Substitutions in a minibinder against PqqD

The binder covered an exposed strand, its flanking loops and a neighbouring helix on the target, coenzyme PQQ synthesis protein D (PqqD) from the Terrabacteria group. All structures and binding changes were computed, and none was measured at the bench.

Target sequence: MKNKNSENYLDYIPICAPDHEFTVRKDGIVVIHQEHKGFYNKIAQKIYKRPKVSNINLDEFGSFVWKQMDGKRTIYEISLLVKEQFGEEAEPLIPRLTEFFRILFKNQFIGYVKEKK

Starting binder, 70 residues: QRRGFVFLIDADDGRSYTLTIELDDDGNVEYIVRDEDGSILSIRRVSRSEAEKYSNLVAIVMEAIEAAEQ

Here is the predicted structure of the unmutated complex.
Amino acid sequence: MKNKNSENYLDYIPICAPDHEFTVRKDGIVVIHQEHKGFYNKIAQKIYKRPKVSNINLDEFGSFVWKQMDGKRTIYEISLLVKEQFGEEAEPLIPRLTEFFRILFKNQFIGYVKEKK
Amino acid sequence: QRRGFVFLIDADDGRSYTLTIELDDDGNVEYIVRDEDGSILSIRRVSRSEAEKYSNLVAIVMEAIEAAEQ
């Protein structure tokens, strides 16, 4: 029996997390700006002299995918746009795309709309 | 035949790091962290189930940096 969860996941609608800012460079690369607002993070940086991550730059594939998120398109609909843009260079399209979204979600860069479109 | 994606991670120490994430056909995941000159700071190969626990990009990069500084 096929994993039904992976079919349902393609129906999810991703959106940018509202508490993260991003910019788009002239070359089309998306940069996610990481903010460290917690009081404990500021203390740890002073005492332990840890560097903190300030920017996360996506690659060409990830930047294109990011820009297709409009809060209305499902992951499946975005996959069709990715295939149109990259052709065979997108393969293996579905595993790559779903892993990309899963990583963005785990890092709190995106959320999902709960209502179906 | 690339099966993944790359993140360029800027840190506030003025350095940048590359995190490469690649998937294979068996569902395993490889994480490679490099510094600006391309030197590998860490390589981790994990199963699919372990990769679900190991997906915080900042933590992966910071662990690699800290390990390299020891």
């Amino acid at each position: 029996m096929k994993n039904k969860n992976s079919e349902n996941y393609l129906d999810y609608i991703p959106i940018c997390a509202p508490d993260h800012e991003f910019t788009v460079r002239k070359d089309g690369i998306v940069v996610i700006h990481q903010e460290h607002k917690g009081f404990y993070n500021k203390i740890a940086q002073k005492i332990y002299k840890r560097p903190k991550v300030s920017n996360i730059n996506l690659d060409e594939f990830g930047s294109f995918v990011w820009k297709q998120m409009d809060g209305k398109r499902t992951i499946y609909e975005i996959s069709l746009l990715v295939k149109e843009q990259f052709g065979e260079e997108a393969e293996p399209l579905i595993p790559r795309l779903t892993e990309f979204f899963r990583i963005l979600f785990k890092n709190q860069f995106i959320g999902y709309v709960k209502e179906k479109k | 035949q690339r099966r993944g994606f790359v993140f360029l991670i800027d840190a506030d120490d003025g350095r940048s790091y590359t995190l490469t994430i690649e998937l294979d056909d068996d569902g395993n995941v490889e994480y490679i962290v490099r510094d600006e000159d391309g030197s590998i700071l860490s390589i981790r190969r994990v199963s699919r189930s372990e990769a679900e626990k190991y997906s915080n990009l900042v933590a992966i990069v910071m662990e690699a940096i800290e390990a390299a500084e020891q």

1. Relative to the starting design, the first incumbent, V to N at position 6 made the predicted interaction neither stronger nor weaker. This residue, in the binder's first strand, kept its backbone hydrogen bonds to target D59 and added some packing there. Strand pairing runs through the main chain, which probably explains the tolerance. V6 stayed.

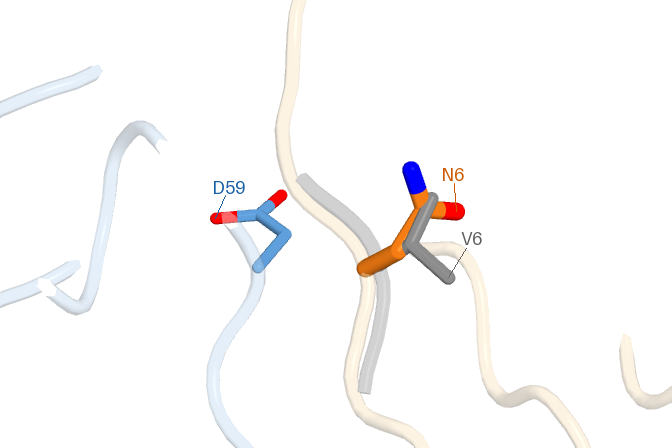
V to N at position 6 beside target D59, with the old side chain gray, the new one orange and the target blue. Each close-up shows one of several predicted models, with close polar atoms joined by dashes; the description keeps to bonds found in a majority of the models.

2. E to Q at position 52 seemed not to matter for modelled binding. In the binder's first helix, E52 had only grazed target R102 and K106, and the uncharged Q52 grazed K106 alone. The incumbent stood.

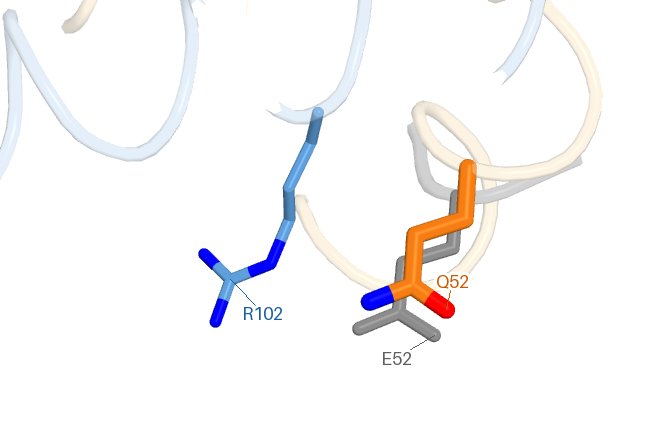
E to Q at position 52, near target R102.

3. D to Q at position 10, with E to Y at position 52, left predicted binding unchanged. In the first strand, Q10 preserved the backbone pairing with target S54 and N55 and the hydrogen bond to N57, although another bond to S54 went, as did one from binder L8 to target N57. Binder Y52 remained peripheral. Neither substitution was kept.

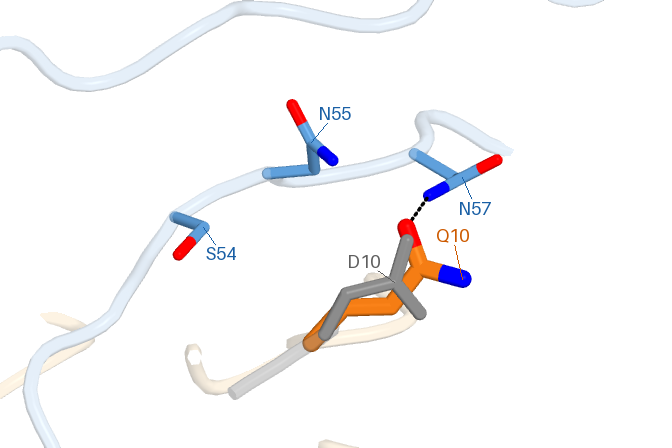
D to Q at position 10, with target S54, N55 and N57.

4. The mutant with V to S at position 6 and L to I at position 57 was expected to bind more avidly than the incumbent. Binder S6 kept the bonds to target D59 and also rested against it. In the second helix, binder I57 still met target N107 but exchanged I103 for I56 and F109, while binder F7 gained target I103 and L104. A better hydrophobic fit was plausible, though neither substitution was tested alone. Both were carried forward.

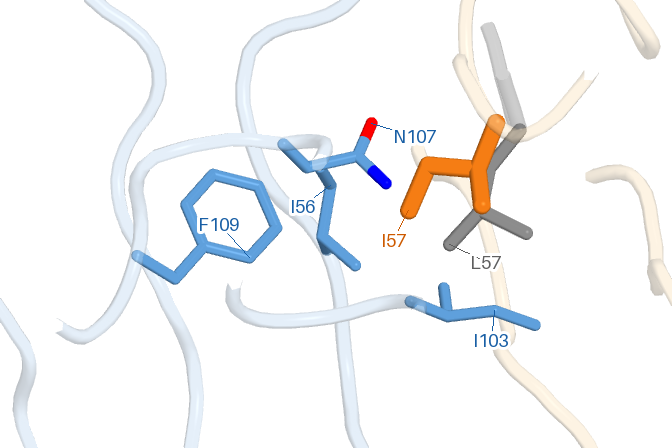
L to I at position 57, among target I56, I103, N107 and F109.

5. D to G at position 10, with N to A at position 56, was flagged for a possible loss of predicted affinity. Binder G10 kept the strand pairing but lost the packing against target N55 and the hydrogen bond to N57, and binder I9 slipped off target I56. Binder loop position 56 only brushed target N107, before and after. Glycine may have loosened the strand, but the two effects were not separated. Both substitutions were dropped.

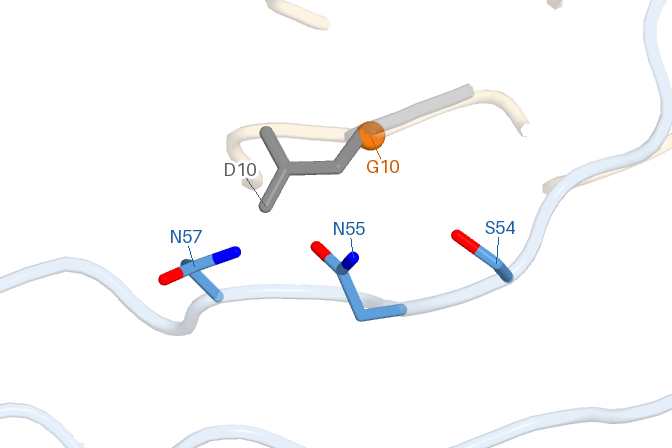
D to G at position 10, with target S54, N55 and N57.

6. With L to V at position 8, the binder was predicted to bind just like the incumbent. The smaller strand residue reproduced the backbone bonds and packing with target N57, so leucine's extra reach appeared unnecessary. L8 stayed.

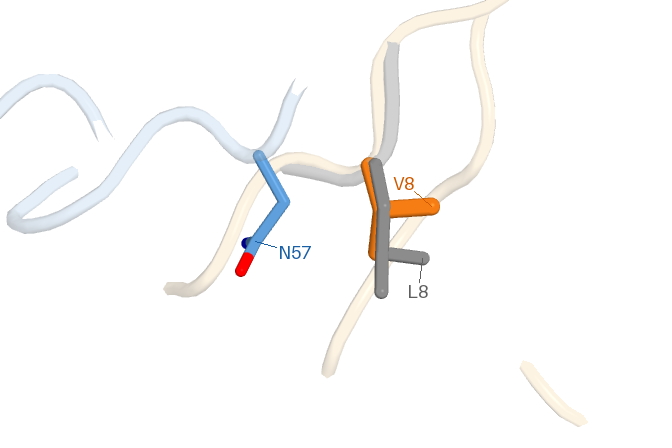
L to V at position 8, against target N57.

7. Relative to the incumbent, F to Q at position 5 with I to L at position 57 made the computed interaction weaker. The first-strand F5 ring had lain across target E99, F100 and I103, whereas Q5 met F61 and F100. Binder L57 traded target F109 for I103, and binder F7 lost target L104. Poorer hydrophobic cover from either substitution could explain the result, which a salt bridge from binder R48 to target E99 did not rescue. Neither was kept.

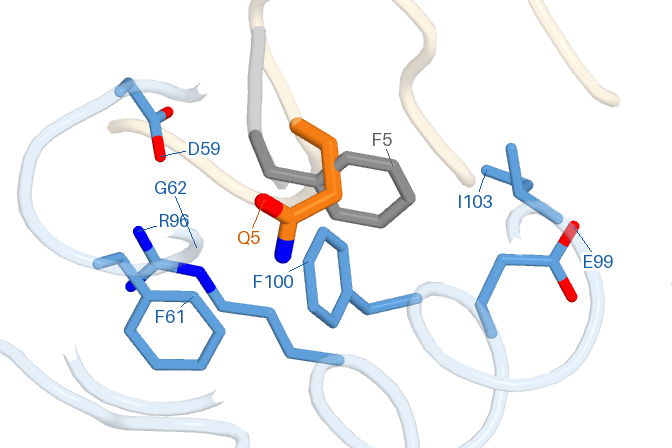
F to Q at position 5, with target F61, E99, F100 and I103 among its neighbours.

8. A to Q at position 51 appeared to have no bearing on predicted binding. Both side chains, on the first helix, hardly reached target E99. Binder L23 gained contact with target R96 without evident benefit, and A51 stayed.

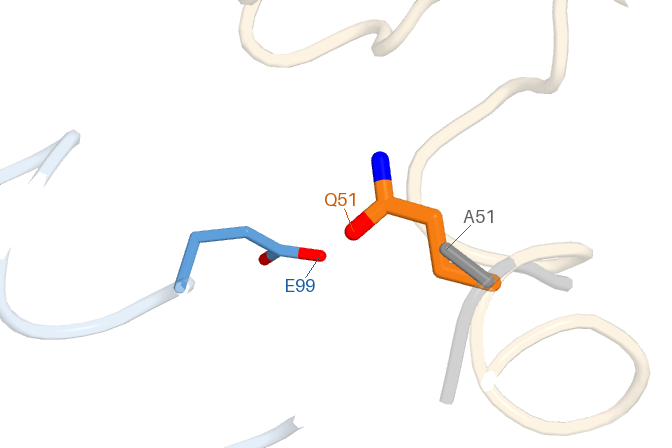
A to Q at position 51, near target E99.

9. F to V at position 7, with A to F at position 51, weakened modelled binding. From the first strand, F7 had touched target I56, L58, F100, I103 and L104, but V7 reached only I56 and L58. The new binder F51 met target I103. Valine probably left this hydrophobic patch underfilled, although a cost from F51 could not be excluded. The incumbent stood.

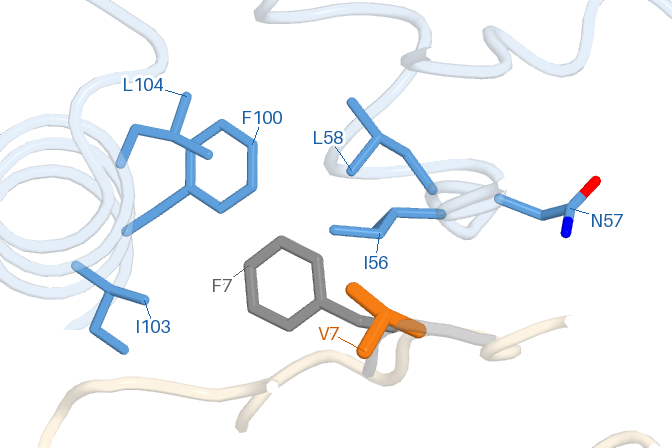
F to V at position 7, facing target I56, L58, F100, I103 and L104.

10. The mutant with R to K at position 48 was expected to bind just as the incumbent did. On the first helix, R48 had sat near the likewise positive target R102, while K48 made no lasting contact. Any repulsion relieved was presumably small. R48 stayed.

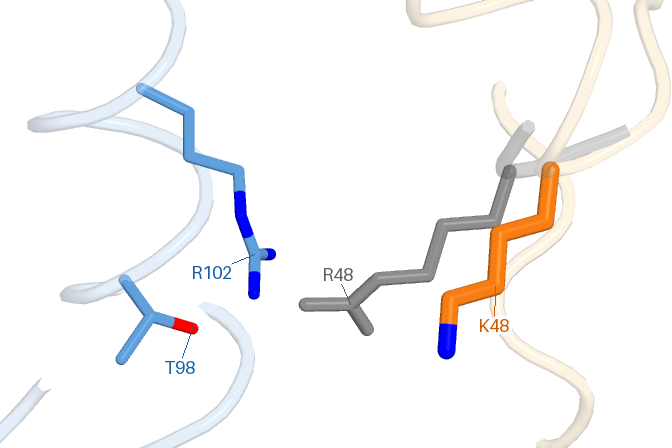
R to K at position 48, near target T98 and R102.

11. S to E at position 55 was flagged as possibly neutral for predicted affinity. In the loop between the binder's helices, either residue leaned on target K106 and made a backbone hydrogen bond to N107. Placing an acid beside the lysine added no salt bridge, and S55 was retained.

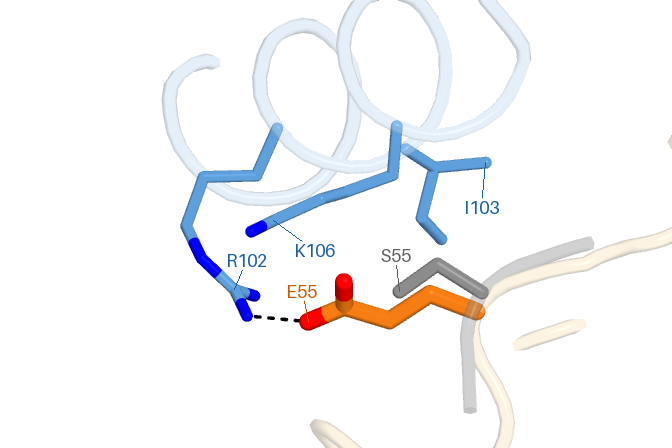
S to E at position 55, with target R102, I103 and K106.

12. With D to Q at position 10 alone, modelled binding matched the incumbent's. Q10 maintained the contacts with target S54, N55 and N57, suggesting that the negative charge was dispensable. Losses elsewhere, including the salt bridge from binder E66 to target R50, carried no evident cost. D10 stayed.

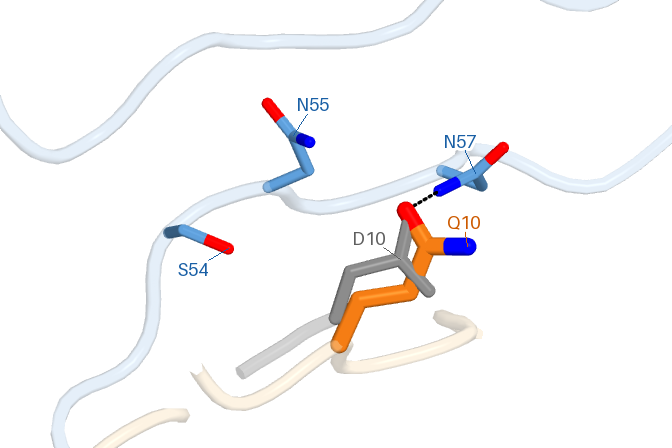
D to Q at position 10, beside target S54, N55 and N57.

13. Compared with the incumbent, S to Y at position 6 made the predicted interaction neither stronger nor weaker. Despite its bulk, tyrosine bonded to and touched target D59 as serine had, again pointing to a mainly backbone role. S6 was retained.

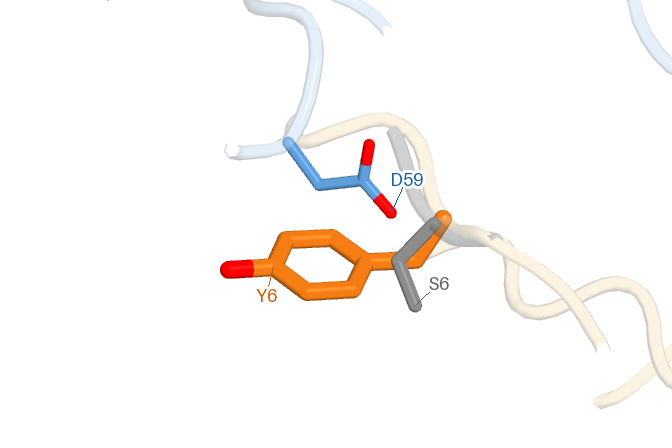
S to Y at position 6, beside target D59.

14. R to N at position 2, with S to D at position 55, seemed immaterial to computed binding. In the binder's opening loop, R2 had skimmed target E91, P92 and R96, and N2 formed a backbone hydrogen bond with R96. Binder D55 met target K106 and N107 as serine had. Neither was adopted.

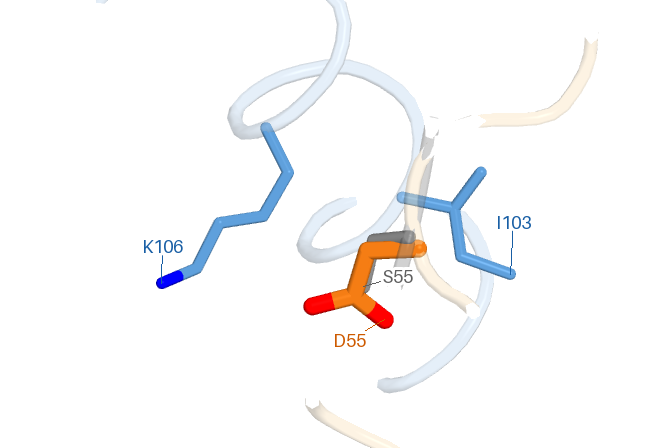
S to D at position 55, with target I103 and K106.

15. D to L at position 12 left predicted binding unchanged. This loop residue kept its backbone pairing and packing with target K52, gave up a side-chain hydrogen bond to it, and gained contact with target S54. Gains and losses may have balanced. D12 stayed.

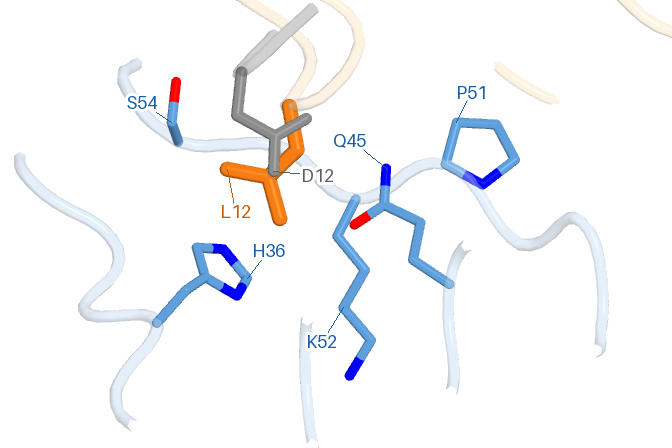
D to L at position 12, near target Q45, P51, K52 and S54.

16. The mutant with M to K at position 62 was expected to bind as well as the incumbent. On the second helix, M62 had rested against target P51, which K62 scarcely reached, so that contact apparently contributed little. The substitution was not kept.

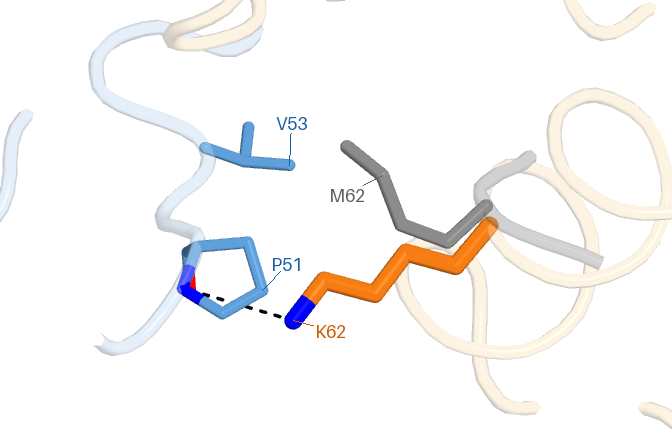
M to K at position 62, near target P51 and V53.

17. A to L at position 11 was flagged for a possible gain in predicted affinity. At the end of the first strand, A11 had touched only target P51, while L11 spanned P51 and V53. Binder D12 gained a hydrogen bond to target Q45, and binder M62 came away from P51. The longer side chain probably covered this nonpolar spot more fully. This design became the incumbent.

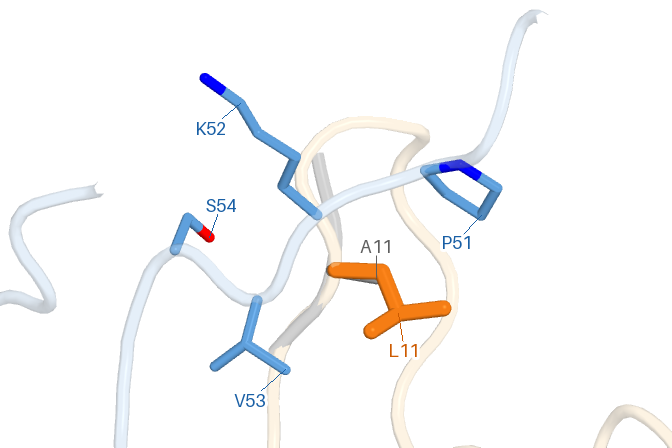
A to L at position 11, along target P51, K52, V53 and S54.

18. With F to N at position 5 and S to L at position 55, the binder was predicted to hold the target more loosely. N5 touched target F100 and bonded to the R96 backbone, but lost E99 and I103. Binder L55 added target R102, while binder F7 lost target L104 and binder I57 lost target F109. As in step 7, removing the F5 ring was a likely cause but was not isolated. Both were dropped.

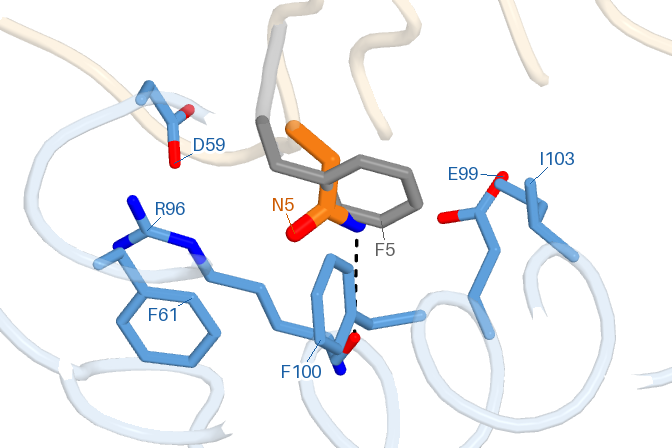
F to N at position 5, with target R96, E99, F100 and I103 nearby.

19. Relative to the incumbent, V to Q at position 29 with R to K at position 48 made no clear difference to the computed interaction. On the third strand, V29 had hardly met target E99, whereas Q29 lay against it and formed a hydrogen bond. Binder position 48 stayed out of steady contact, and binder F7 lost target L104. The contacts did not explain why the new bond brought no benefit. Neither was kept.

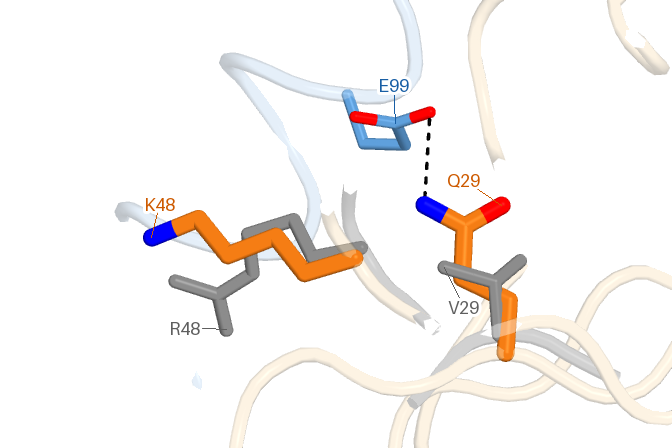
V to Q at position 29 and R to K at position 48, with target E99.

The best design came from step 17 and carried V to S at position 6, A to L at position 11 and L to I at position 57. Its predicted binding was far better than the starting design's, and its interface was modelled with confidence.

Final binder: QRRGFSFLIDLDDGRSYTLTIELDDDGNVEYIVRDEDGSILSIRRVSRSEAEKYSNIVAIVMEAIEAAEQ

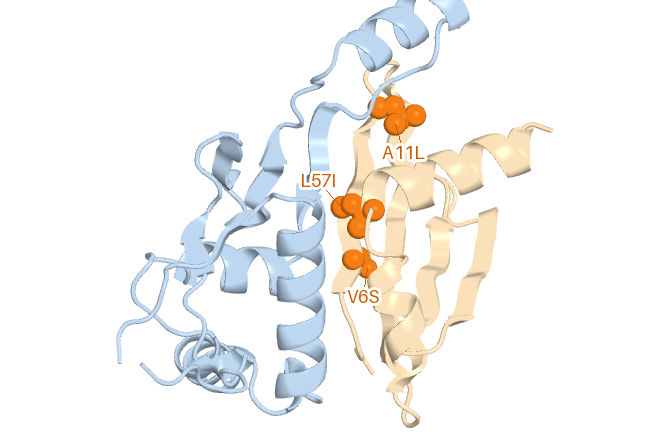
The final complex, with the target pale blue, the binder pale orange and the side chains that differ from the start as orange spheres.

The predictions favored a binder whose positions 6, 8, 10 and 12 paired through the backbone with the target from K52 to D59. These positions accepted other side chains, although the design with glycine at 10 fared worse. The intervening positions appeared to need substantial hydrophobic residues: F5 and F7 against the target helix around F100 and I103, I9 against target V53 and I56, and L11 over target P51 and V53. Binder I57, favored together with S6, extended that cover to target F109. Changes of charge or polarity at binder positions 48, 52, 55 and 62 offered no predicted gain. The things to avoid, each inferred from paired substitutions, were a polar residue at position 5, a small one at position 7 and glycine within the pairing strand.